# Side-chain replacements in a minibinder against an Mrr domain protein

The target was a restriction endonuclease type IV Mrr domain-containing protein.

Target sequence: MRNTLSYEEISDGTHFEELVAAYFRDIKEDKNNNISNVDLIQNGIGSDGGVDILIDFSISDDIKIFKRRWIVQCKFWDKNIPASAINTINIPTLIHSYKASGYLLICKSNPTETVTKLFTRLNDECRYNYHYEYWDGRQFLQKLKIRRSLFEVFFPDYNEFLTSKLPTQ

Starting binder sequence: SDYSDLDRDDMKLVVDMAAEESGLPLSPELADLIAKMRAAGGDADFMAVFLEAMAEIMRQARELRRRRRRQ

Backbone model:
Amino acid sequence: MRNTLSYEEISDGTHFEELVAAYFRDIKEDKNNNISNVDLIQNGIGSDGGVDILIDFSISDDIKIFKRRWIVQCKFWDKNIPASAINTINIPTLIHSYKASGYLLICKSNPTETVTKLFTRLNDECRYNYHYEYWDGRQFLQKLKIRRSLFEVFFPDYNEFLTSKLPTQ
Amino acid sequence: SDYSDLDRDDMKLVVDMAAEESGLPLSPELADLIAKMRAAGGDADFMAVFLEAMAEIMRQARELRRRRRRQ
């Protein structure tokens, strides 16, 4: 019986991308956030690659609804994600061309130190106020642990394990 | 039930799931136990409060079933 929340129940990169999309759709259900809507585009985003998901958050401050766009790249690799795997030279161009505010790498493993140092430098020095973020595999699992609505679909063995611990009548 | 194979995160999930599955309104007693569990620093303290929370959930679920039989 699977007794941990892990990526072992995720079959491939497509399944991982679906999990990421489901995660962001579930954020809308949080009652204590200022996000009123989440629109995602997964298919047909650029033939040049580098964009798996495009997210539009609708954010309200009680005066106006603002839209904030993120580019999301998903990497379901066992090995660390090198700069070449995400075409880091092209990332600022992607943000600009999609009229986005930022780029988020979500991975099963970890980005290499080259990637993390580059993102830090770009965040510190970028004149367009673009944001470059990453969630490594451990960080994303932590975020997933509070999303119980996803367990039946994406982590059925872990869900069964937890359910087996519930009191009987 | 045997809880020896749960880590702290699993225990938090199990408490939340048990309360939800039982249809319980959040009582002050249960809310206090959940908060105490989430604040516990040591593993022994955490396990003790977890077991107390599960026992309280089962007590309240039994009381709810008893009230419904009377109706």

All structures and all changes in binding described here came from computation, not from measurement.

## Design 1: Asp10 to Glu

Asp10, in the binder's first helix, hydrogen-bonded to target Tyr158 and rested against Leu162. When it was replaced with Glu, predicted affinity stayed about level, and the starting design was retained. The longer acid made the same contacts, although binder Leu13 drew away from Tyr158 and Leu162.

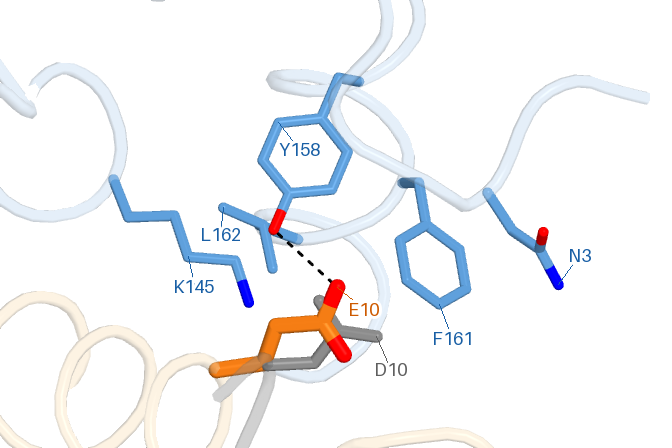
Asp10 to Glu near target Lys145, Tyr158 and Leu162, with the old side chain gray, the new one orange and target residues blue. The close-ups each come from a single predicted structure, whose polar contacts are dashed; the discussion ignores those that don't recur across predictions.

## Design 2: Asp5 to Glu, Leu6 to His, Leu13 to Ala

In the binder's opening loop, Asp5 and Leu6 lay against target Phe161 and Lys165, with Asp5 forming a salt bridge to the lysine. Leu13, in the first helix, contacted target Arg148, Phe151, Tyr158 and Leu162.

The modelled interface deteriorated sharply with the three replacements, and they were discarded. No reliable binding arrangement emerged. Losing nonpolar bulk at positions 6 and 13 was a plausible cause, but neither change was tested alone.

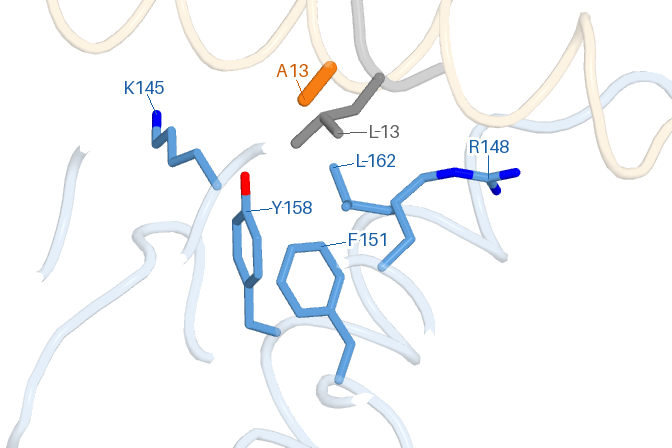
Leu13 to Ala, overlaid on the earlier pose near target Arg148, Phe151, Tyr158 and Leu162.

## Design 3: Asp5 to Met, Asp10 to Trp, Ala18 to Val

Binder Asp5 paired with target Lys165, Asp10 hydrogen-bonded to Tyr158, and Ala18 in the first helix grazed Leu166 and Pro167. Replacing all three made predicted affinity fall steeply, so the starting design stood. The binder could not be placed with confidence. Removing the acids from a lysine-bearing surface may have contributed, as may crowding by the larger side chains.

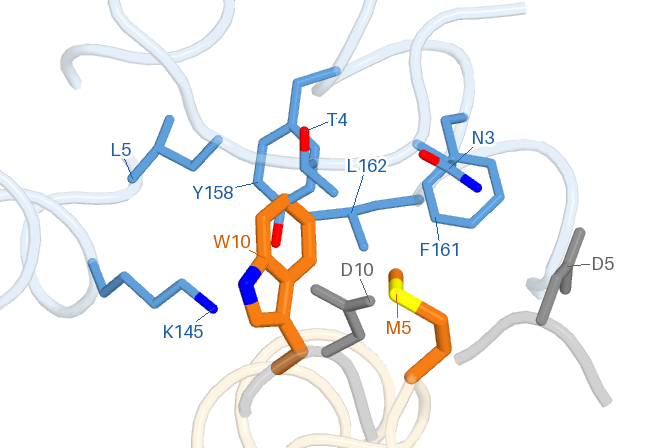
Asp10 to Trp and Asp5 to Met, overlaid on the earlier pose near target Lys145, Tyr158 and Phe161.

## Design 4: Asp7 to Glu, Ala18 to Asn, Glu20 to Arg

Binder Asp7, in the opening loop, formed a salt bridge with target Lys145, and Glu20, in the first helix, formed one with Arg148. Ala18 lay at the edge of the contact.

Predicted affinity fell far below that of the starting design, and the replacements were dropped. The model gave no dependable complex. Arg20 would have put a positive charge beside target Arg148, although repulsion could not be separated from the other changes.

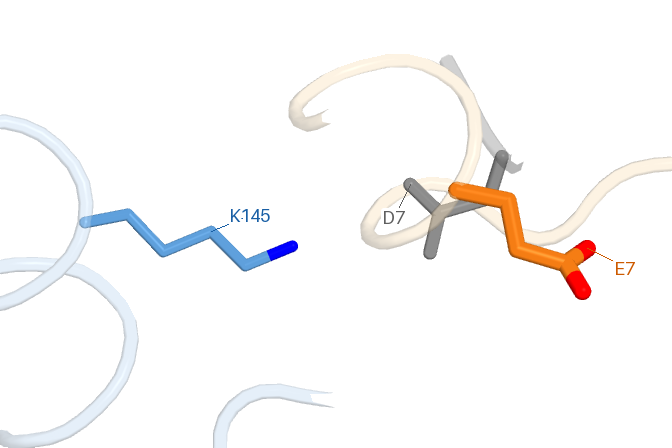
Asp7 to Glu, overlaid on the earlier pose beside target Lys145.

## Design 5: Leu13 to His

Binder Leu13 sat among target Arg148, Phe151, Tyr158 and Leu162. With His in its place, the modelled interface improved, and this became the best design so far.

His13 hydrogen-bonded to the backbone of target Lys145 and packed against Ile146, Arg148, Phe151 and Leu162. Elsewhere, binder Met17 reached target Thr163, while binder Asp9 lost its salt bridge to Lys145. The imidazole ring probably suited this site because it offered both a flat packing surface and a hydrogen-bonding nitrogen, which leucine lacks.

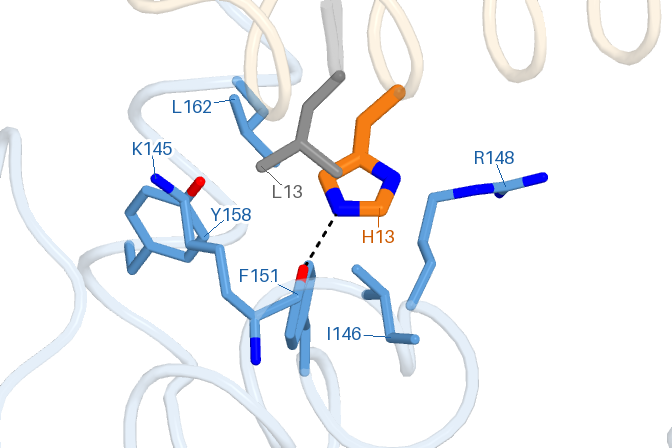
Leu13 to His among target Lys145, Ile146, Arg148, Phe151 and Leu162.

## Design 6: Asp9 to Asn

Asp9, in the binder's first helix, still leaned against target Lys145. Its replacement with Asn, similar in size but uncharged, caused a large fall in predicted affinity and was rejected. No trustworthy pose remained. The contacts alone did not explain so large an effect, but the negative charge may have attracted Lys145 even without a direct salt bridge.

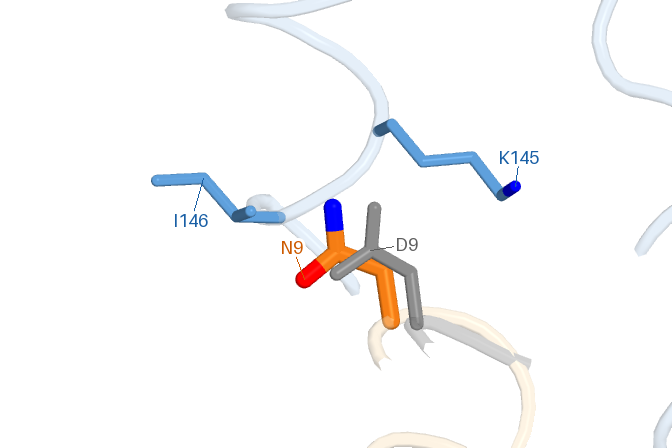
Asp9 to Asn, overlaid on the earlier pose near target Lys145 and Ile146.

## Design 7: Met58 to Leu

Met58, in the binder's third helix, rested on target Pro167. Replacing it with Leu left the modelled interface about as good as before, and Met was kept. The shorter Leu made no lasting contact with the target, which suggested that this packing contributed little.

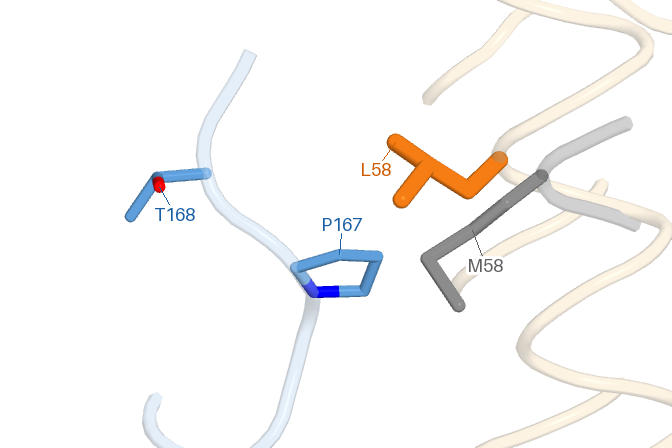
Met58 to Leu near target Pro167 and Thr168.

## Design 8: Val14 to Ala

Val14, in the binder's first helix, packed against target Lys165. The modelled interface deteriorated severely with Ala, so Val stayed. The binder's position became uncertain. Lysine has a long hydrocarbon stem beneath its charge, and alanine was probably too small to cover it.

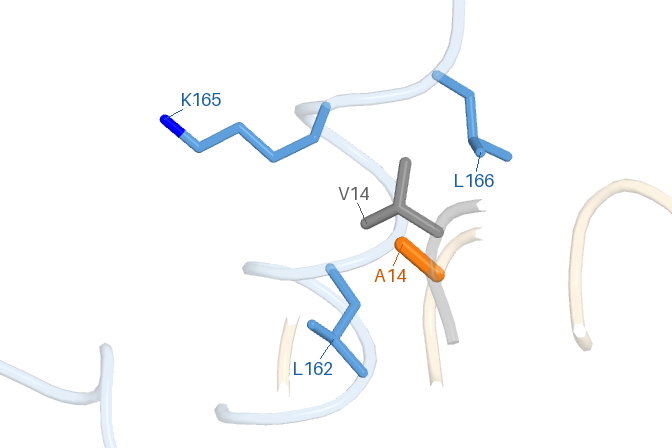
Val14 to Ala, overlaid on the earlier pose near target Leu162, Lys165 and Leu166.

## Design 9: Asp10 to Glu, Glu21 to Arg, Ser22 to Gln

Binder Asp10 now formed a salt bridge with target Lys145 in addition to its contacts with Tyr158 and Leu162. Farther along the first helix, Glu21 only brushed target Leu166, and Ser22 had no regular partner. Predicted affinity rose with the three replacements, and all were carried forward.

Glu10 preserved the polar bonds and added packing against Lys145 and Tyr158. Arg21 settled against Leu166, while Gln22 lightly touched target Gln169. Longer side chains may have extended the contact surface, though this design alone could not apportion the credit.

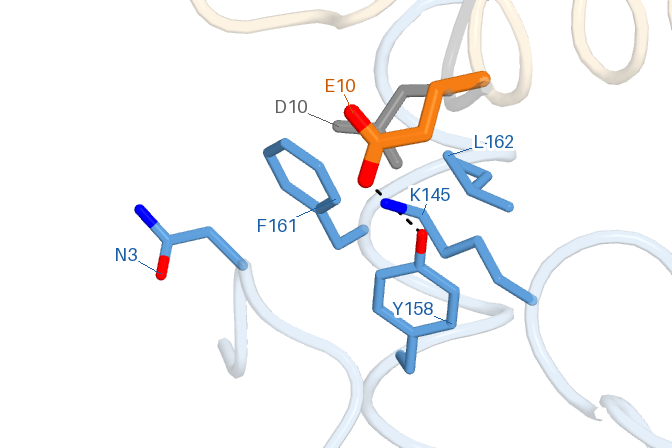
Asp10 to Glu among target Lys145, Tyr158, Phe161 and Leu162.

## Design 10: Asp16 to Glu

Asp16, in the binder's first helix, only just reached target Arg148. Lengthening it to Glu made no appreciable difference to predicted affinity, and the replacement was not adopted. Glu16 did form a salt bridge with Arg148, but that residue already paired with binder Glu20, so another acid may have had little to add.

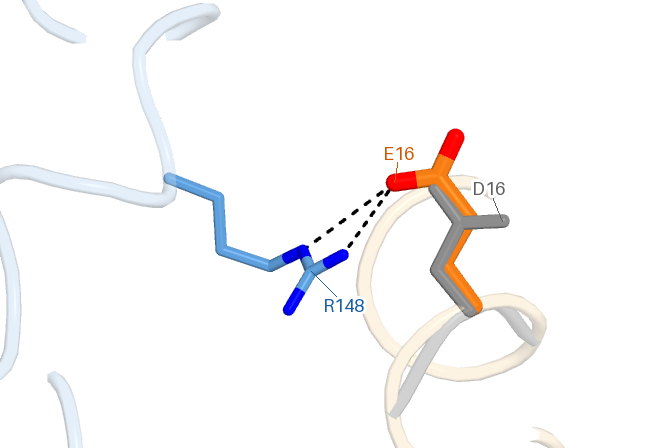
Asp16 to Glu beside target Arg148.

## Design 11: His13 to Pro

Binder His13 bonded to the backbone of target Lys145 and contacted Ile146, Arg148, Phe151 and Leu162. With Pro there, predicted affinity fell markedly, and His was retained.

Pro13 touched only Phe151. Binder Glu10 lost its packing against Lys145 and Leu162, and Val14 lost Lys165, although Asp16 moved against Arg148. Proline could not supply the hydrogen bond and probably also distorted the helix, which would account for the effects on its neighbors.

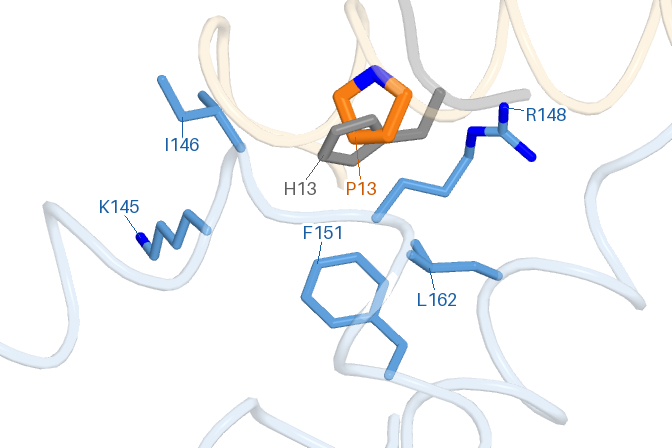
His13 to Pro among target Lys145, Ile146, Arg148, Phe151 and Leu162.

## Design 12: Glu10 to Asp

Binder Glu10 made polar bonds to target Lys145 and Tyr158 and packed against both, as well as Leu162. On its return to Asp, predicted affinity held roughly steady, and the best design so far kept Glu.

Asp10 maintained the salt bridge, the hydrogen bond and the Leu162 contact. Either acid therefore seemed adequate, and the gain in design 9 more likely came from Arg21, Gln22 or both.

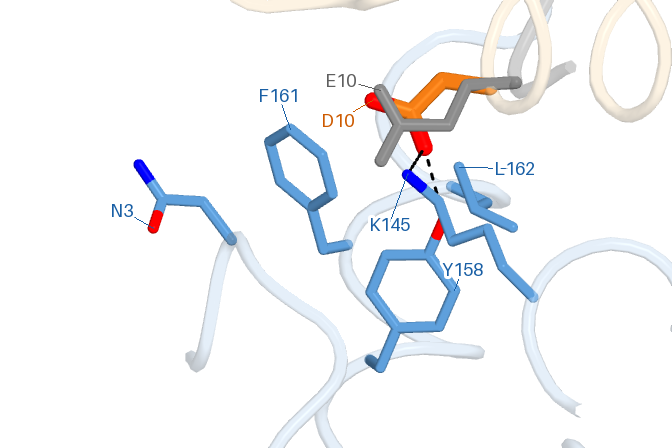
Glu10 to Asp near target Lys145, Tyr158 and Leu162.

## Design 13: Met17 to Gln, Glu20 to Asp, Met58 to Phe

Met17, in the binder's first helix, lay across target Arg148, Leu162, Thr163 and Leu166. Glu20 paired with Arg148, and Met58 contacted Pro167 and Gln169.

Together, the replacements made the modelled interface deteriorate greatly, and none was kept. No convincing complex was obtained. A polar amide between the target's leucines may have been costly, but the shortened acid or bulky Phe could also have been responsible.

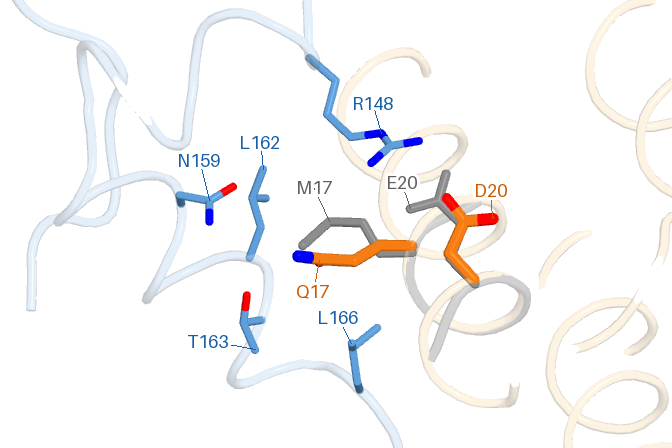
Met17 to Gln and Glu20 to Asp, overlaid on the earlier pose near target Arg148, Leu162 and Leu166.

## Design 14: Arg65 to Leu

Arg65, in the binder's third helix, made glancing contact with target Gln169. Predicted affinity was essentially unchanged with Leu, so Arg remained. Leu65 had no persistent target contact, consistent with a peripheral position.

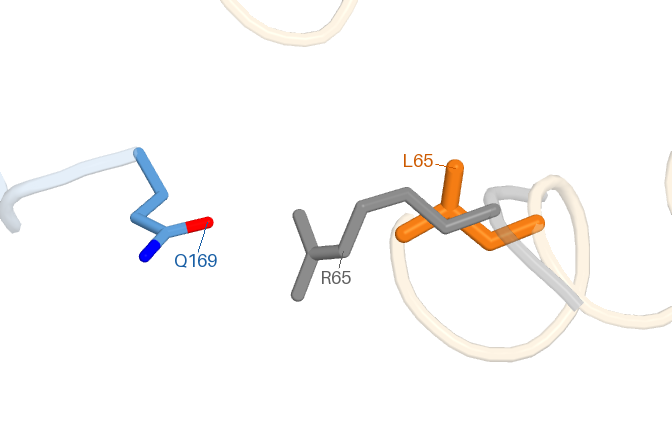
Arg65 to Leu near target Gln169.

## Design 15: Glu10 to Asn

The carboxylate of binder Glu10 linked target Lys145 and Tyr158. Replacing it with Asn brought a steep fall in predicted affinity, and Glu was kept. The model no longer settled on a credible pose. Because the similarly sized Asp had been tolerated, the loss of negative charge was a likelier cause than the shorter reach.

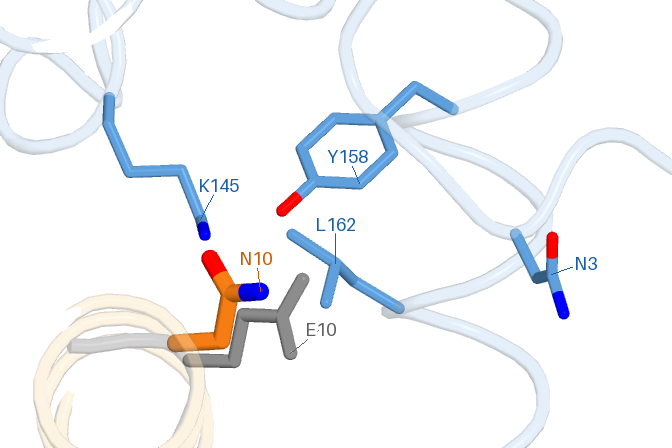
Glu10 to Asn, overlaid on the earlier pose near target Lys145, Tyr158 and Leu162.

## Design 16: Asp5 to Glu

Binder Asp5 rested on target Phe161 and formed a salt bridge with Lys165. The modelled interface neither improved nor deteriorated noticeably with Glu, and Asp was retained. Glu5 preserved both interactions and added packing against Lys165. This tolerance suggested that the loss in design 2 had arisen from position 6, position 13 or both.

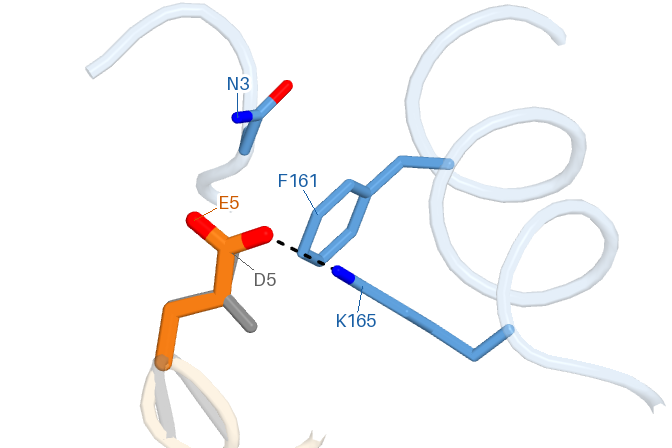
Asp5 to Glu near target Phe161 and Lys165.

## Design 17: Glu10 to Val, His13 to Gln, Ala18 to Leu

Binder Glu10 engaged target Lys145, Tyr158 and Leu162, His13 bonded to the Lys145 backbone beside Phe151, and Ala18 skimmed Leu166. Predicted affinity fell heavily when all three were replaced, leaving the best design so far unchanged.

The binder's placement was again unreliable. Losing the charge at position 10 might have been enough, as with Asn, so the individual effects of Gln13 and Leu18 remained unknown.

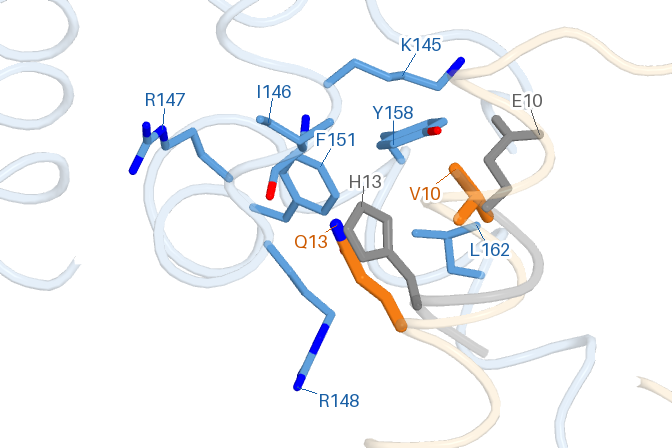
Glu10 to Val and His13 to Gln, overlaid on the earlier pose near target Lys145, Phe151 and Tyr158.

## Design 18: Ile34 to Arg

Ile34, in the binder's second helix, had no sustained contact with the target. When it was replaced with Arg, predicted affinity rose, and the replacement was kept. Arg34 also stayed clear of the target, so the contacts did not explain the gain. An indirect effect on the binder's own fold was possible.

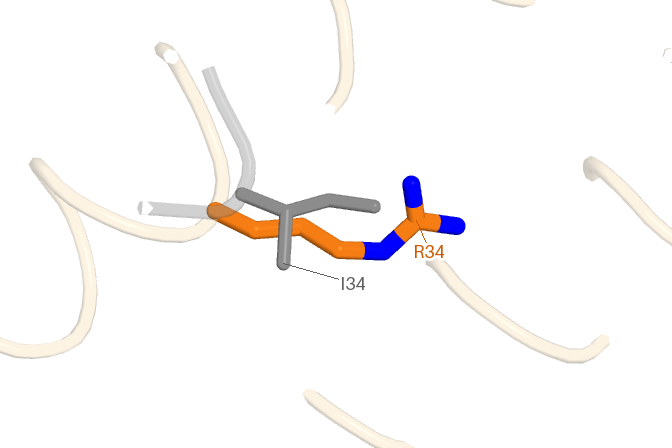
Ile34 to Arg, with no target residue close enough to be shown.

## The final design and the target's preferences

Design 18 was the best overall, with a confidently modelled interface and a predicted affinity far above that of the starting binder. It carried Asp10 to Glu, Leu13 to His, Glu21 to Arg, Ser22 to Gln and Ile34 to Arg.

Final binder sequence: SDYSDLDRDEMKHVVDMAAERQGLPLSPELADLRAKMRAAGGDADFMAVFLEAMAEIMRQARELRRRRRRQ

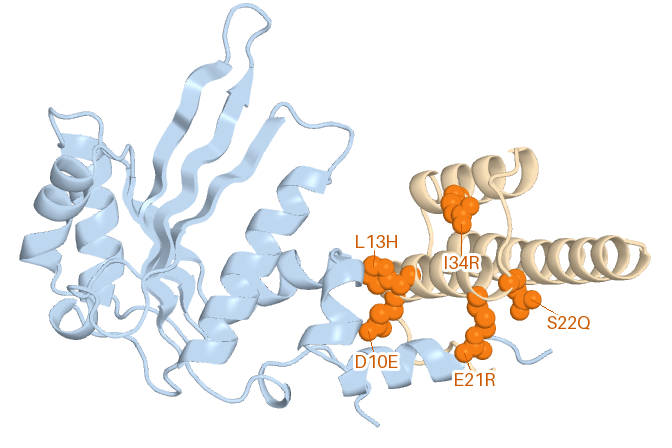
The final complex, with the target pale blue, the binder pale orange and the replaced side chains as orange spheres.

The binder's opening loop and first helix carried most of the interface, and the predictions favored acids facing the target's basic residues. Binder position 10 accepted Asp or Glu against Lys145 and Tyr158, position 9 preferred Asp to Asn, and position 5 accepted either acid beside Lys165. Binder Asp7 and Glu20 paired with Lys145 and Arg148, respectively, but were never replaced singly.

Among these charges, the predictions favored close packing: His at binder position 13, bonding to the target backbone beside Phe151, and Val rather than Ala at position 14. Binder Leu6 and Met17 covered the nonpolar surface around target Phe161, Leu162 and Leu166, though their importance was inferred only from contacts and combined replacements. Arg21 with Gln22 appeared helpful, as did the noncontacting Arg34, whereas single replacements in the third helix mattered little.

The predictions argued against neutralizing binder positions 9 or 10, shrinking Val14, or putting proline into the first helix at position 13.